Biochemist: The target is a helix-turn-helix domain from Pseudomonadota: MNTIQASKLFESLSSPIRLAIFQQLTAAGSTGMIAGDLAKQLNLAPNNVSFHLKSLLHSGLVRVVQEGRHMRYFAELDLMMALTHFLTQNCCSQTGESCQ

The starting binder is a nanobody: QVQLQESGGGLVQPGGSLTLSCAASGYTFSDYAMGWFRQAPGKENEGVAAIYPGTGYETYADSVKGRFTISRDNAKDTVYLRMNSLKPEDTAIYYCASNAGGGLRPSGYQYWGQGTQVTVSS

In silico complex, binder last:
Amino acid sequence: MNTIQASKLFESLSSPIRLAIFQQLTAAGSTGMIAGDLAKQLNLAPNNVSFHLKSLLHSGLVRVVQEGRHMRYFAELDLMMALTHFLTQNCCSQTGESCQ
Amino acid sequence: QVQLQESGGGLVQPGGSLTLSCAASGYTFSDYAMGWFRQAPGKENEGVAAIYPGTGYETYADSVKGRFTISRDNAKDTVYLRMNSLKPEDTAIYYCASNAGGGLRPSGYQYWGQGTQVTVSS
Repeated sequence: MNTIQASKLFESLSSPIRLAIFQQLTAAGSTGMIAGDLAKQLNLAPNNVSFHLKSLLHSGLVRVVQEGRHMRYFAELDLMMALTHFLTQNCCSQTGESCQ
Repeated sequence: QVQLQESGGGLVQPGGSLTLSCAASGYTFSDYAMGWFRQAPGKENEGVAAIYPGTGYETYADSVKGRFTISRDNAKDTVYLRMNSLKPEDTAIYYCASNAGGGLRPSGYQYWGQGTQVTVSS
């Protein structure tokens, strides 16, 4: 992962709503969530949630699977872990202390 | 209706090179992750490489790192797998797959091509 890729991922997460959606999806794990349930859980209008889900899908931080008439959304944890690794890879080598 | 069509498979000698292509249609290609998967006889489907939308971040199976390169051309709705230093253990049917989001897990993908055979043999 390079600085340009990481910067684009942070831009996608720079919205409190997109952060809240992403946190809901990480908590849902392998079960995922449909957009209607996200809207109810976050007390947001369904169109507002759909707008932000499209942004997260475009960045690759969220994936979607069609289940009949519903779209089920999941957090893309492998990409998020790659971003976390990029941020922390050398942060403690200069201090000689372990990172948490 | 989403359609994925692989091409570029064939017979190649060990140490050789091959480039697979996958043409996509029926959706907004640039919004989707693309993955390459392979299945050898008697083995389970395994992820080879994937490329994420937006950032273009690439991920690879450990067995192919440094030898294979995934790329995409959003203007042509096409994903590629450039395979170098091919080994007999790379012999498999190669499938391209698509979903909005992805990775190396086959269950993360909803749309699949029909596959193209790659055989590495002397």

How does it sit?

Structural biologist: Its CDR2 and CDR3 loops make most of the contacts. Numbering each chain sequentially, without an antibody scheme, binder Tyr52 rests on target Glu76 and Leu79, while binder Thr55 and Tyr57 cover the target's N-terminal region. Binder Ala100 pairs backbones with target Val64, and binder Arg105 forms a salt bridge with target Asp78. All structures and effects on binding here are computed, not measured.

Biochemist: Call the best design so far the template. How does the first step, Y52D+G108F, rate?

Structural biologist: It is predicted to hurt badly, and no reliable pose emerges. Binder Tyr52 loses the ring that lies on target Glu76 and Leu79, and aspartate may repel that glutamate. Binder Gly108, which grazes target Arg63, gains bulk too, so the blame can't be assigned.

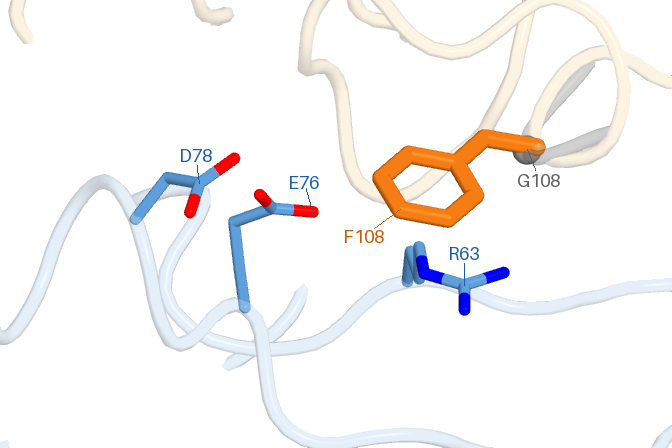
G108F overlaid on the earlier pose near target Arg63, Glu76 and Asp78, with the old side chain gray, the new orange and target residues blue. Only one of the repeated predictions is pictured each time, with dashes for its possible hydrogen bonds; the description keeps to bonds found in a majority of the models.

Biochemist: Does P53Q make the binder less sticky?

Structural biologist: No, it is predicted to be stickier, and becomes the template. Like proline, binder Gln53 touches target Gly60, but it also reaches target His58 and hydrogen-bonds to the backbone of neighboring Leu57, which proline's side chain cannot do.

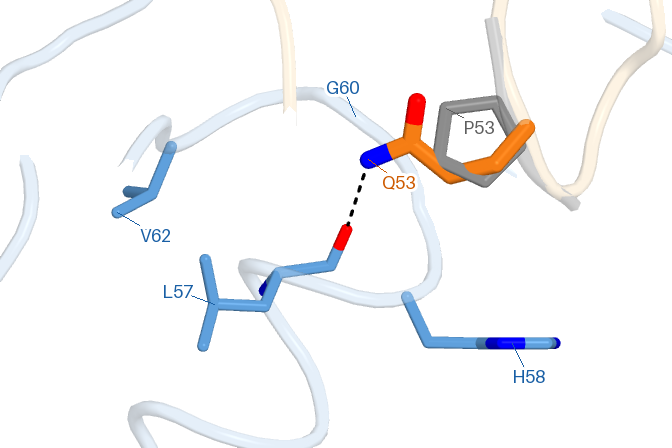
P53Q beside target Leu57, His58 and Gly60.

Biochemist: Is Q53P+N99G tolerated without loss of affinity?

Structural biologist: No, predicted affinity falls sharply, with no dependable pose. Restoring proline removes the binder's new hydrogen bond. Yet only N99G separates this variant from the starting design, so binder position 99 seems to matter despite hardly touching target Val64. Perhaps glycine loosens the loop.

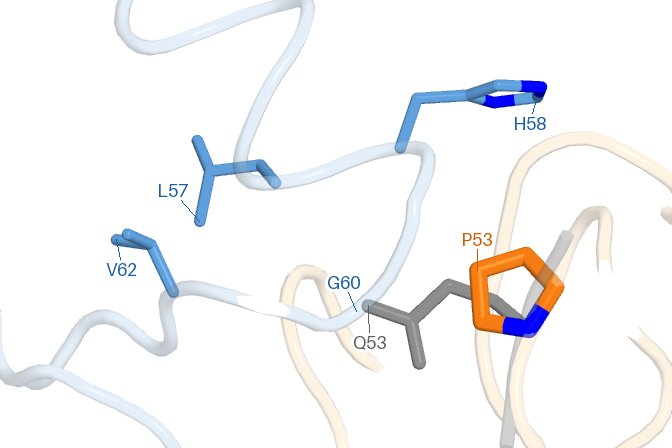
Q53P beside target Leu57, His58 and Gly60.

Biochemist: Rate N99W+A100Y: helps, hurts or neutral?

Structural biologist: It helps in the prediction, and both mutations join the template. Where the smaller residues only brushed the target, binder Trp99 lies against target Val64 and hydrogen-bonds to its backbone, while binder Tyr100 covers target Leu57, His58 and Val64. Burying this largely nonpolar patch probably outweighs losses elsewhere, including binder Asp31's hydrogen bond to target His58.

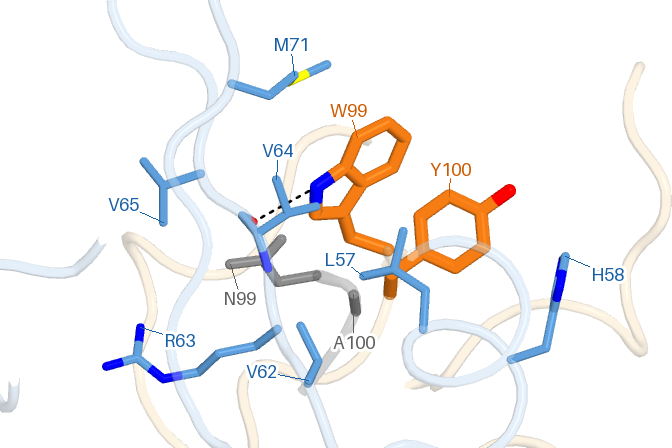
N99W+A100Y with target Leu57, His58 and Val64.

Biochemist: Does Q110H weaken the grip?

Structural biologist: No, predicted binding is about the same, and the template stays. Binder Gln110 hydrogen-bonds to target Gln66, whereas histidine finds no lasting contact, so that bond appears to be worth little.

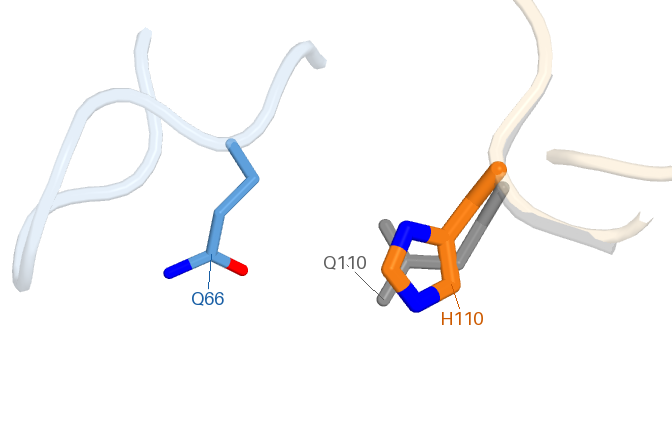
Q110H near target Gln66.

Biochemist: Can the binder take Y52Q+Y100E without losing affinity?

Structural biologist: No, the computed loss is large, and the pose is uncertain. The binder gives up one ring on target Glu76 and Leu79 and another on target Leu57, His58 and Val64. Flexible polar side chains probably cover those surfaces poorly.

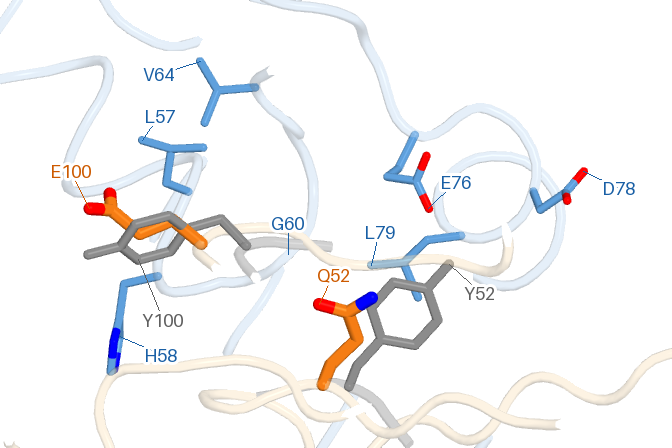
Y52Q+Y100E with target Leu57, Val64, Glu76 and Leu79.

Biochemist: Does G54K+G108F help, hurt or do neither?

Structural biologist: It is predicted to hurt greatly. Binder Lys54 keeps glycine's backbone hydrogen bond to target Lys8 and adds contact with target His58. Binder Phe108 settles on target Arg63, while binder Arg105 loses that same contact and its salt bridges to target Glu76 and Asp78. Phenylalanine may displace it, though placing lysine near the target's Lys8 could also cost something.

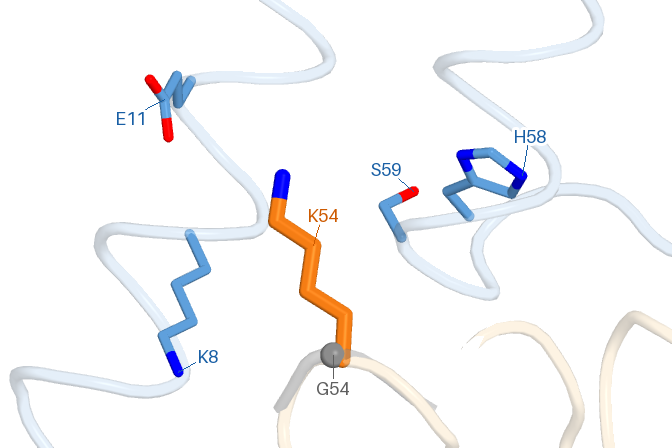
G54K near target Lys8, Glu11 and His58.

Biochemist: With Y57L+Y100L, is the binder less sticky?

Structural biologist: Yes, far less by prediction, and it has no convincing pose. In the template, binder Tyr57 spans target Met1, Leu79 and Ala82, and binder Tyr100 covers the patch around target Val64. Leucine is hydrophobic but may lack the reach at either site.

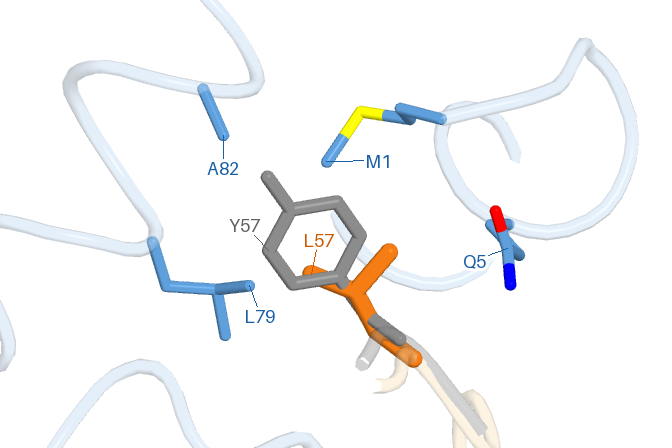
Y57L with target Met1, Leu79 and Ala82.

Biochemist: Is affinity preserved with Y100F+G103Y?

Structural biologist: No, modelled affinity drops steeply. Binder Phe100 leaves tyrosine's patch and only skims target Arg63 and Glu76. Binder Tyr103 leans on target Asp78, where glycine just grazed target Glu76, and binder Trp99 stops packing against target Val64. Either the missing hydroxyl or the added bulk could drive this rearrangement.

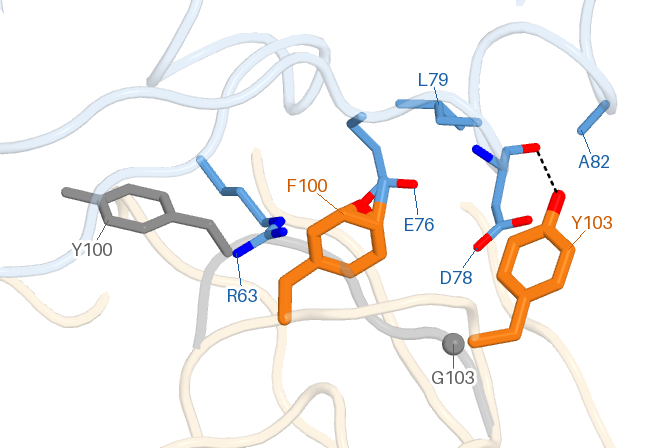
Y100F+G103Y near target Arg63, Glu76 and Asp78, with the old binder overlaid on the new pose.

Biochemist: How would you rate G54T+Q110R?

Structural biologist: It is expected to help, and both mutations enter the template. Binder Thr54 retains the backbone bond to target Lys8, packs against that residue and adds a hydrogen bond to the target's His58 backbone. Binder Arg110 loses glutamine's bond to target Gln66. The contacts point toward threonine, but its effect isn't isolated.

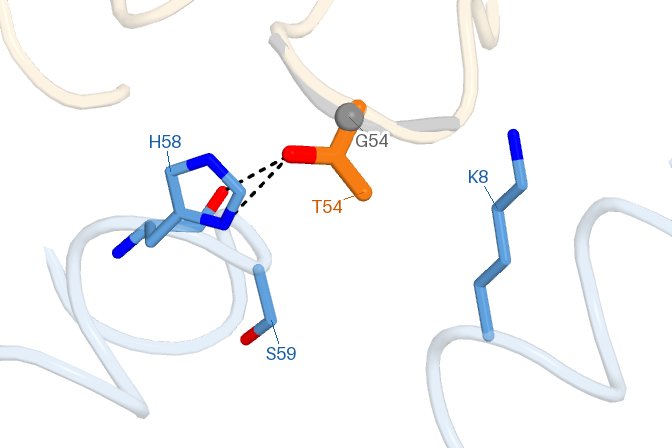
G54T with target Lys8, His58 and Ser59.

Biochemist: Does G108S cost any stickiness?

Structural biologist: No, it is predicted to be about equally sticky, so the template keeps glycine. Binder Ser108 hydrogen-bonds to target Arg63, where glycine merely brushed target Val64 and Val65. The new bond may only replace one with water.

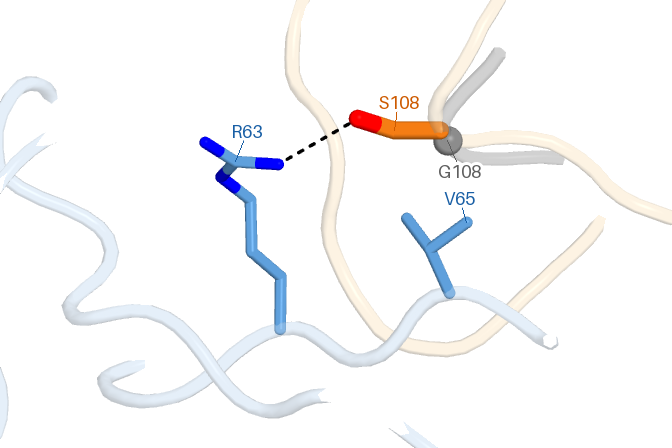
G108S near target Arg63 and Val65.

Biochemist: Is Y52D+W99V tolerated?

Structural biologist: No, much of the predicted affinity goes, along with any trustworthy pose. The binder loses Tyr52, which hydrogen-bonds to target Glu76 and covers target Leu79, and also Trp99, its anchor on target Val64. Either loss might be enough.

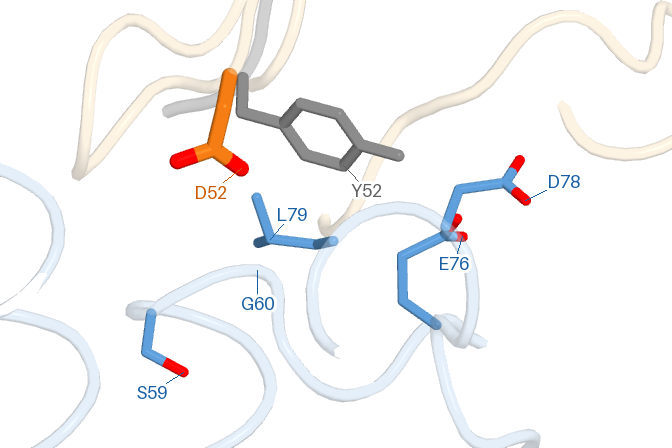
Y52D overlaid on the earlier pose near target Glu76, Asp78 and Leu79.

Biochemist: Is Q53M+Y100M helpful, harmful or neutral?

Structural biologist: Very harmful, by prediction. Binder Met53 cannot reproduce glutamine's bond to the target's Leu57 backbone and finds no stable partner. Binder Met100 touches target Leu57 but misses Val64. The binder's Tyr52 and Trp99 also lose their hydrogen bonds, suggesting that the disturbance spreads.

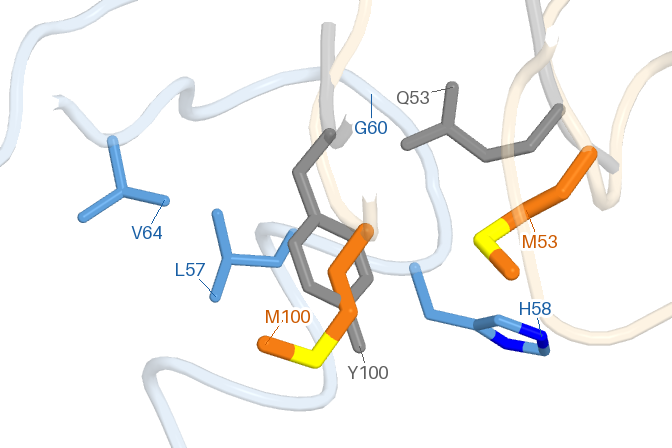
Q53M+Y100M with target Leu57, His58 and Val64.

Biochemist: Does Y100D alone make the binder less sticky?

Structural biologist: Yes, computed binding is far weaker. Binder Asp100 still meets target Leu57 but no longer spans across to Val64. This isolates the tyrosine's value: a short, charged side chain probably suits those nonpolar target residues poorly.

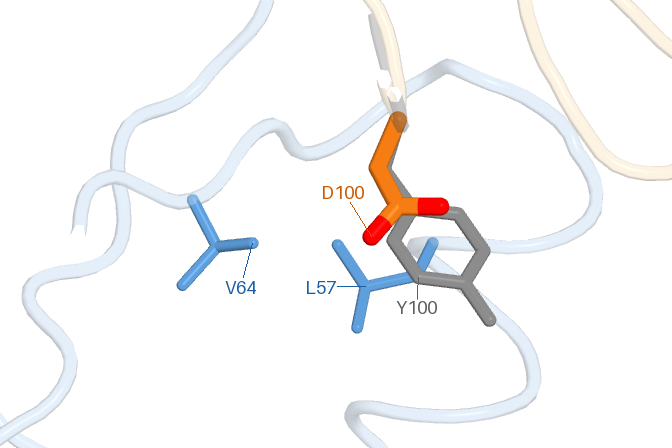
Y100D with target Leu57 and Val64.

Biochemist: Does affinity survive Y52N?

Structural biologist: No, the predicted loss is large. Binder Asn52 abandons target Glu76 and Leu79 for hydrogen bonds to the target backbone at His58 and Ser59. The binder's Gln53 switches backbone partners, and its Trp99 and Tyr100 each lose a contact with target Val64. The new polar bonds apparently cannot replace the ring.

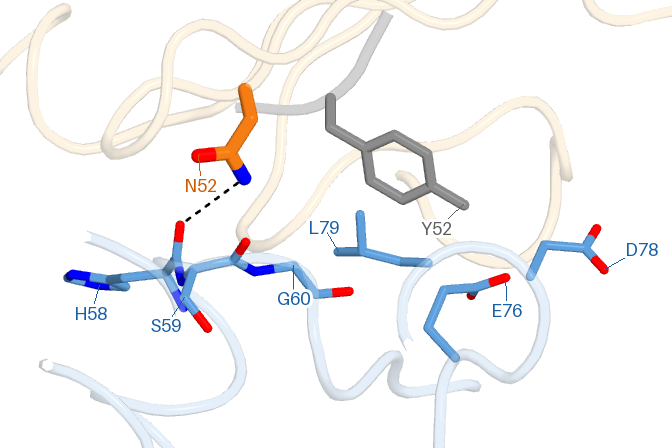
Y52N with target His58, Ser59, Glu76 and Leu79.

Biochemist: What is the rating for Y52W+S107G?

Structural biologist: It is predicted to help, and the template takes both. Binder Trp52 gives up tyrosine's hydrogen bond to target Glu76 but covers target Asp78 as well as Glu76 and Leu79. Binder position 107 scarcely meets target Val65 before or after. The broader ring is a plausible cause, though glycine could contribute through loop shape.

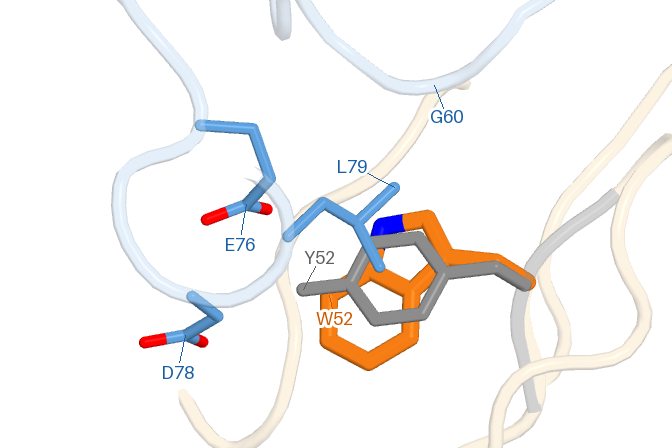
Y52W with target Glu76, Asp78 and Leu79.

Biochemist: Does Q53N loosen the binder's hold?

Structural biologist: Yes, predicted binding is weaker. Binder Asn53 hydrogen-bonds to the target backbone at His58 instead of Leu57. The amide is the same but one carbon shorter in reach, so length seems to matter.

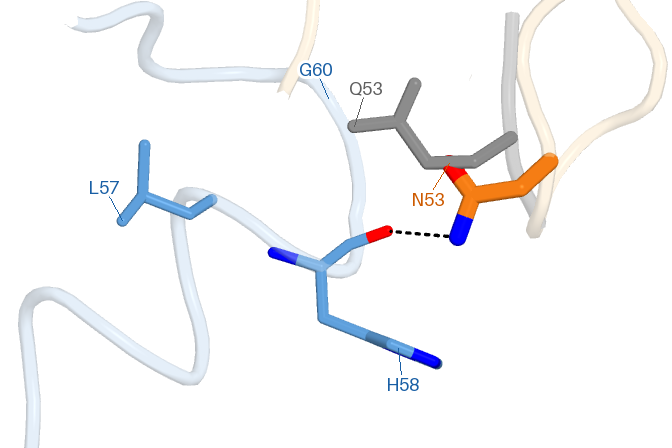
Q53N beside target Leu57, His58 and Gly60.

Biochemist: Is R105E tolerated without loss of affinity?

Structural biologist: No, modelled affinity falls. Binder Arg105 forms salt bridges with target Glu76 and Asp78 and lies against target Arg63 despite their like charges. Glutamate holds none of these contacts, probably because the acidic pair repels it more than the arginine attracts it.

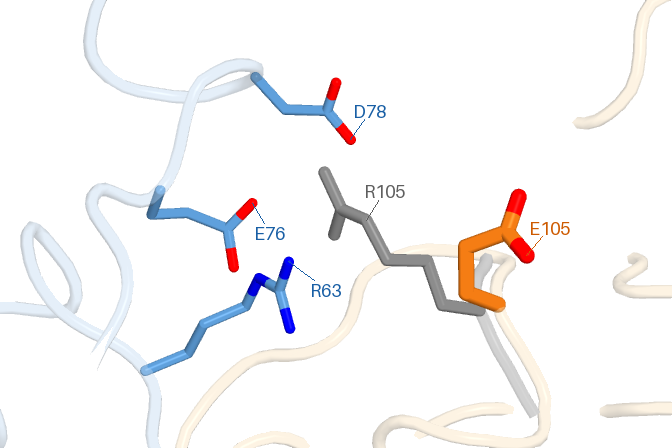
R105E with target Arg63, Glu76 and Asp78.

Biochemist: Which design comes out best overall?

Structural biologist: The one carrying Y52W+P53Q+G54T+N99W+A100Y+S107G+Q110R. It has a confidently modelled interface and is predicted to bind far better than the start: QVQLQESGGGLVQPGGSLTLSCAASGYTFSDYAMGWFRQAPGKENEGVAAIWQTTGYETYADSVKGRFTISRDNAKDTVYLRMNSLKPEDTAIYYCASWYGGGLRPGGYRYWGQGTQVTVSS

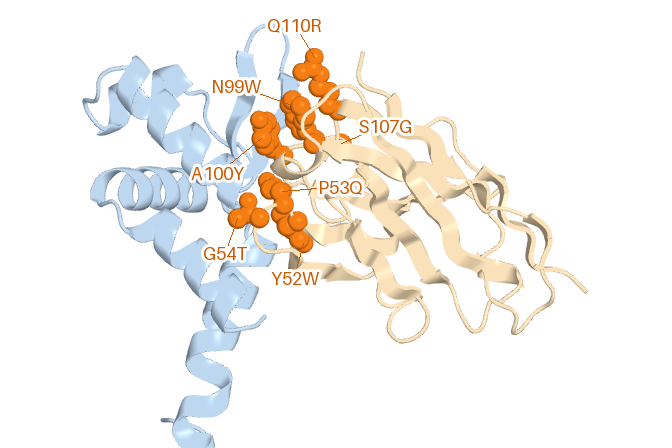
The whole final complex, with the target pale blue, the binder pale orange and side chains that differ from the start as orange spheres.

Biochemist: So what does this target want from a binder?

Structural biologist: The predictions favor broad aromatic side chains: binder Trp52 over target Glu76, Asp78 and Leu79, binder Trp99 on target Val64, and binder Tyr100 across target Leu57 and Val64. Binder Tyr57 covers target Met1, Leu79 and Ala82, though single mutations confirm the rings' predicted value only at binder positions 52 and 100.

They also favor polar groups that reach the target's backbone, with binder Gln53 bonding to target Leu57 and binder Thr54 to target His58, and a positive side chain at binder position 105 facing the target's acidic pair.

They disfavor short polar replacements at binder positions 52 and 100, a shorter amide at 53 and an acid at 105. Bulky rings at binder positions 103 and 108 are suspect, but appear only alongside other mutations. Gaining a hydrogen bond at binder position 108 or losing one at 110 makes little predicted difference.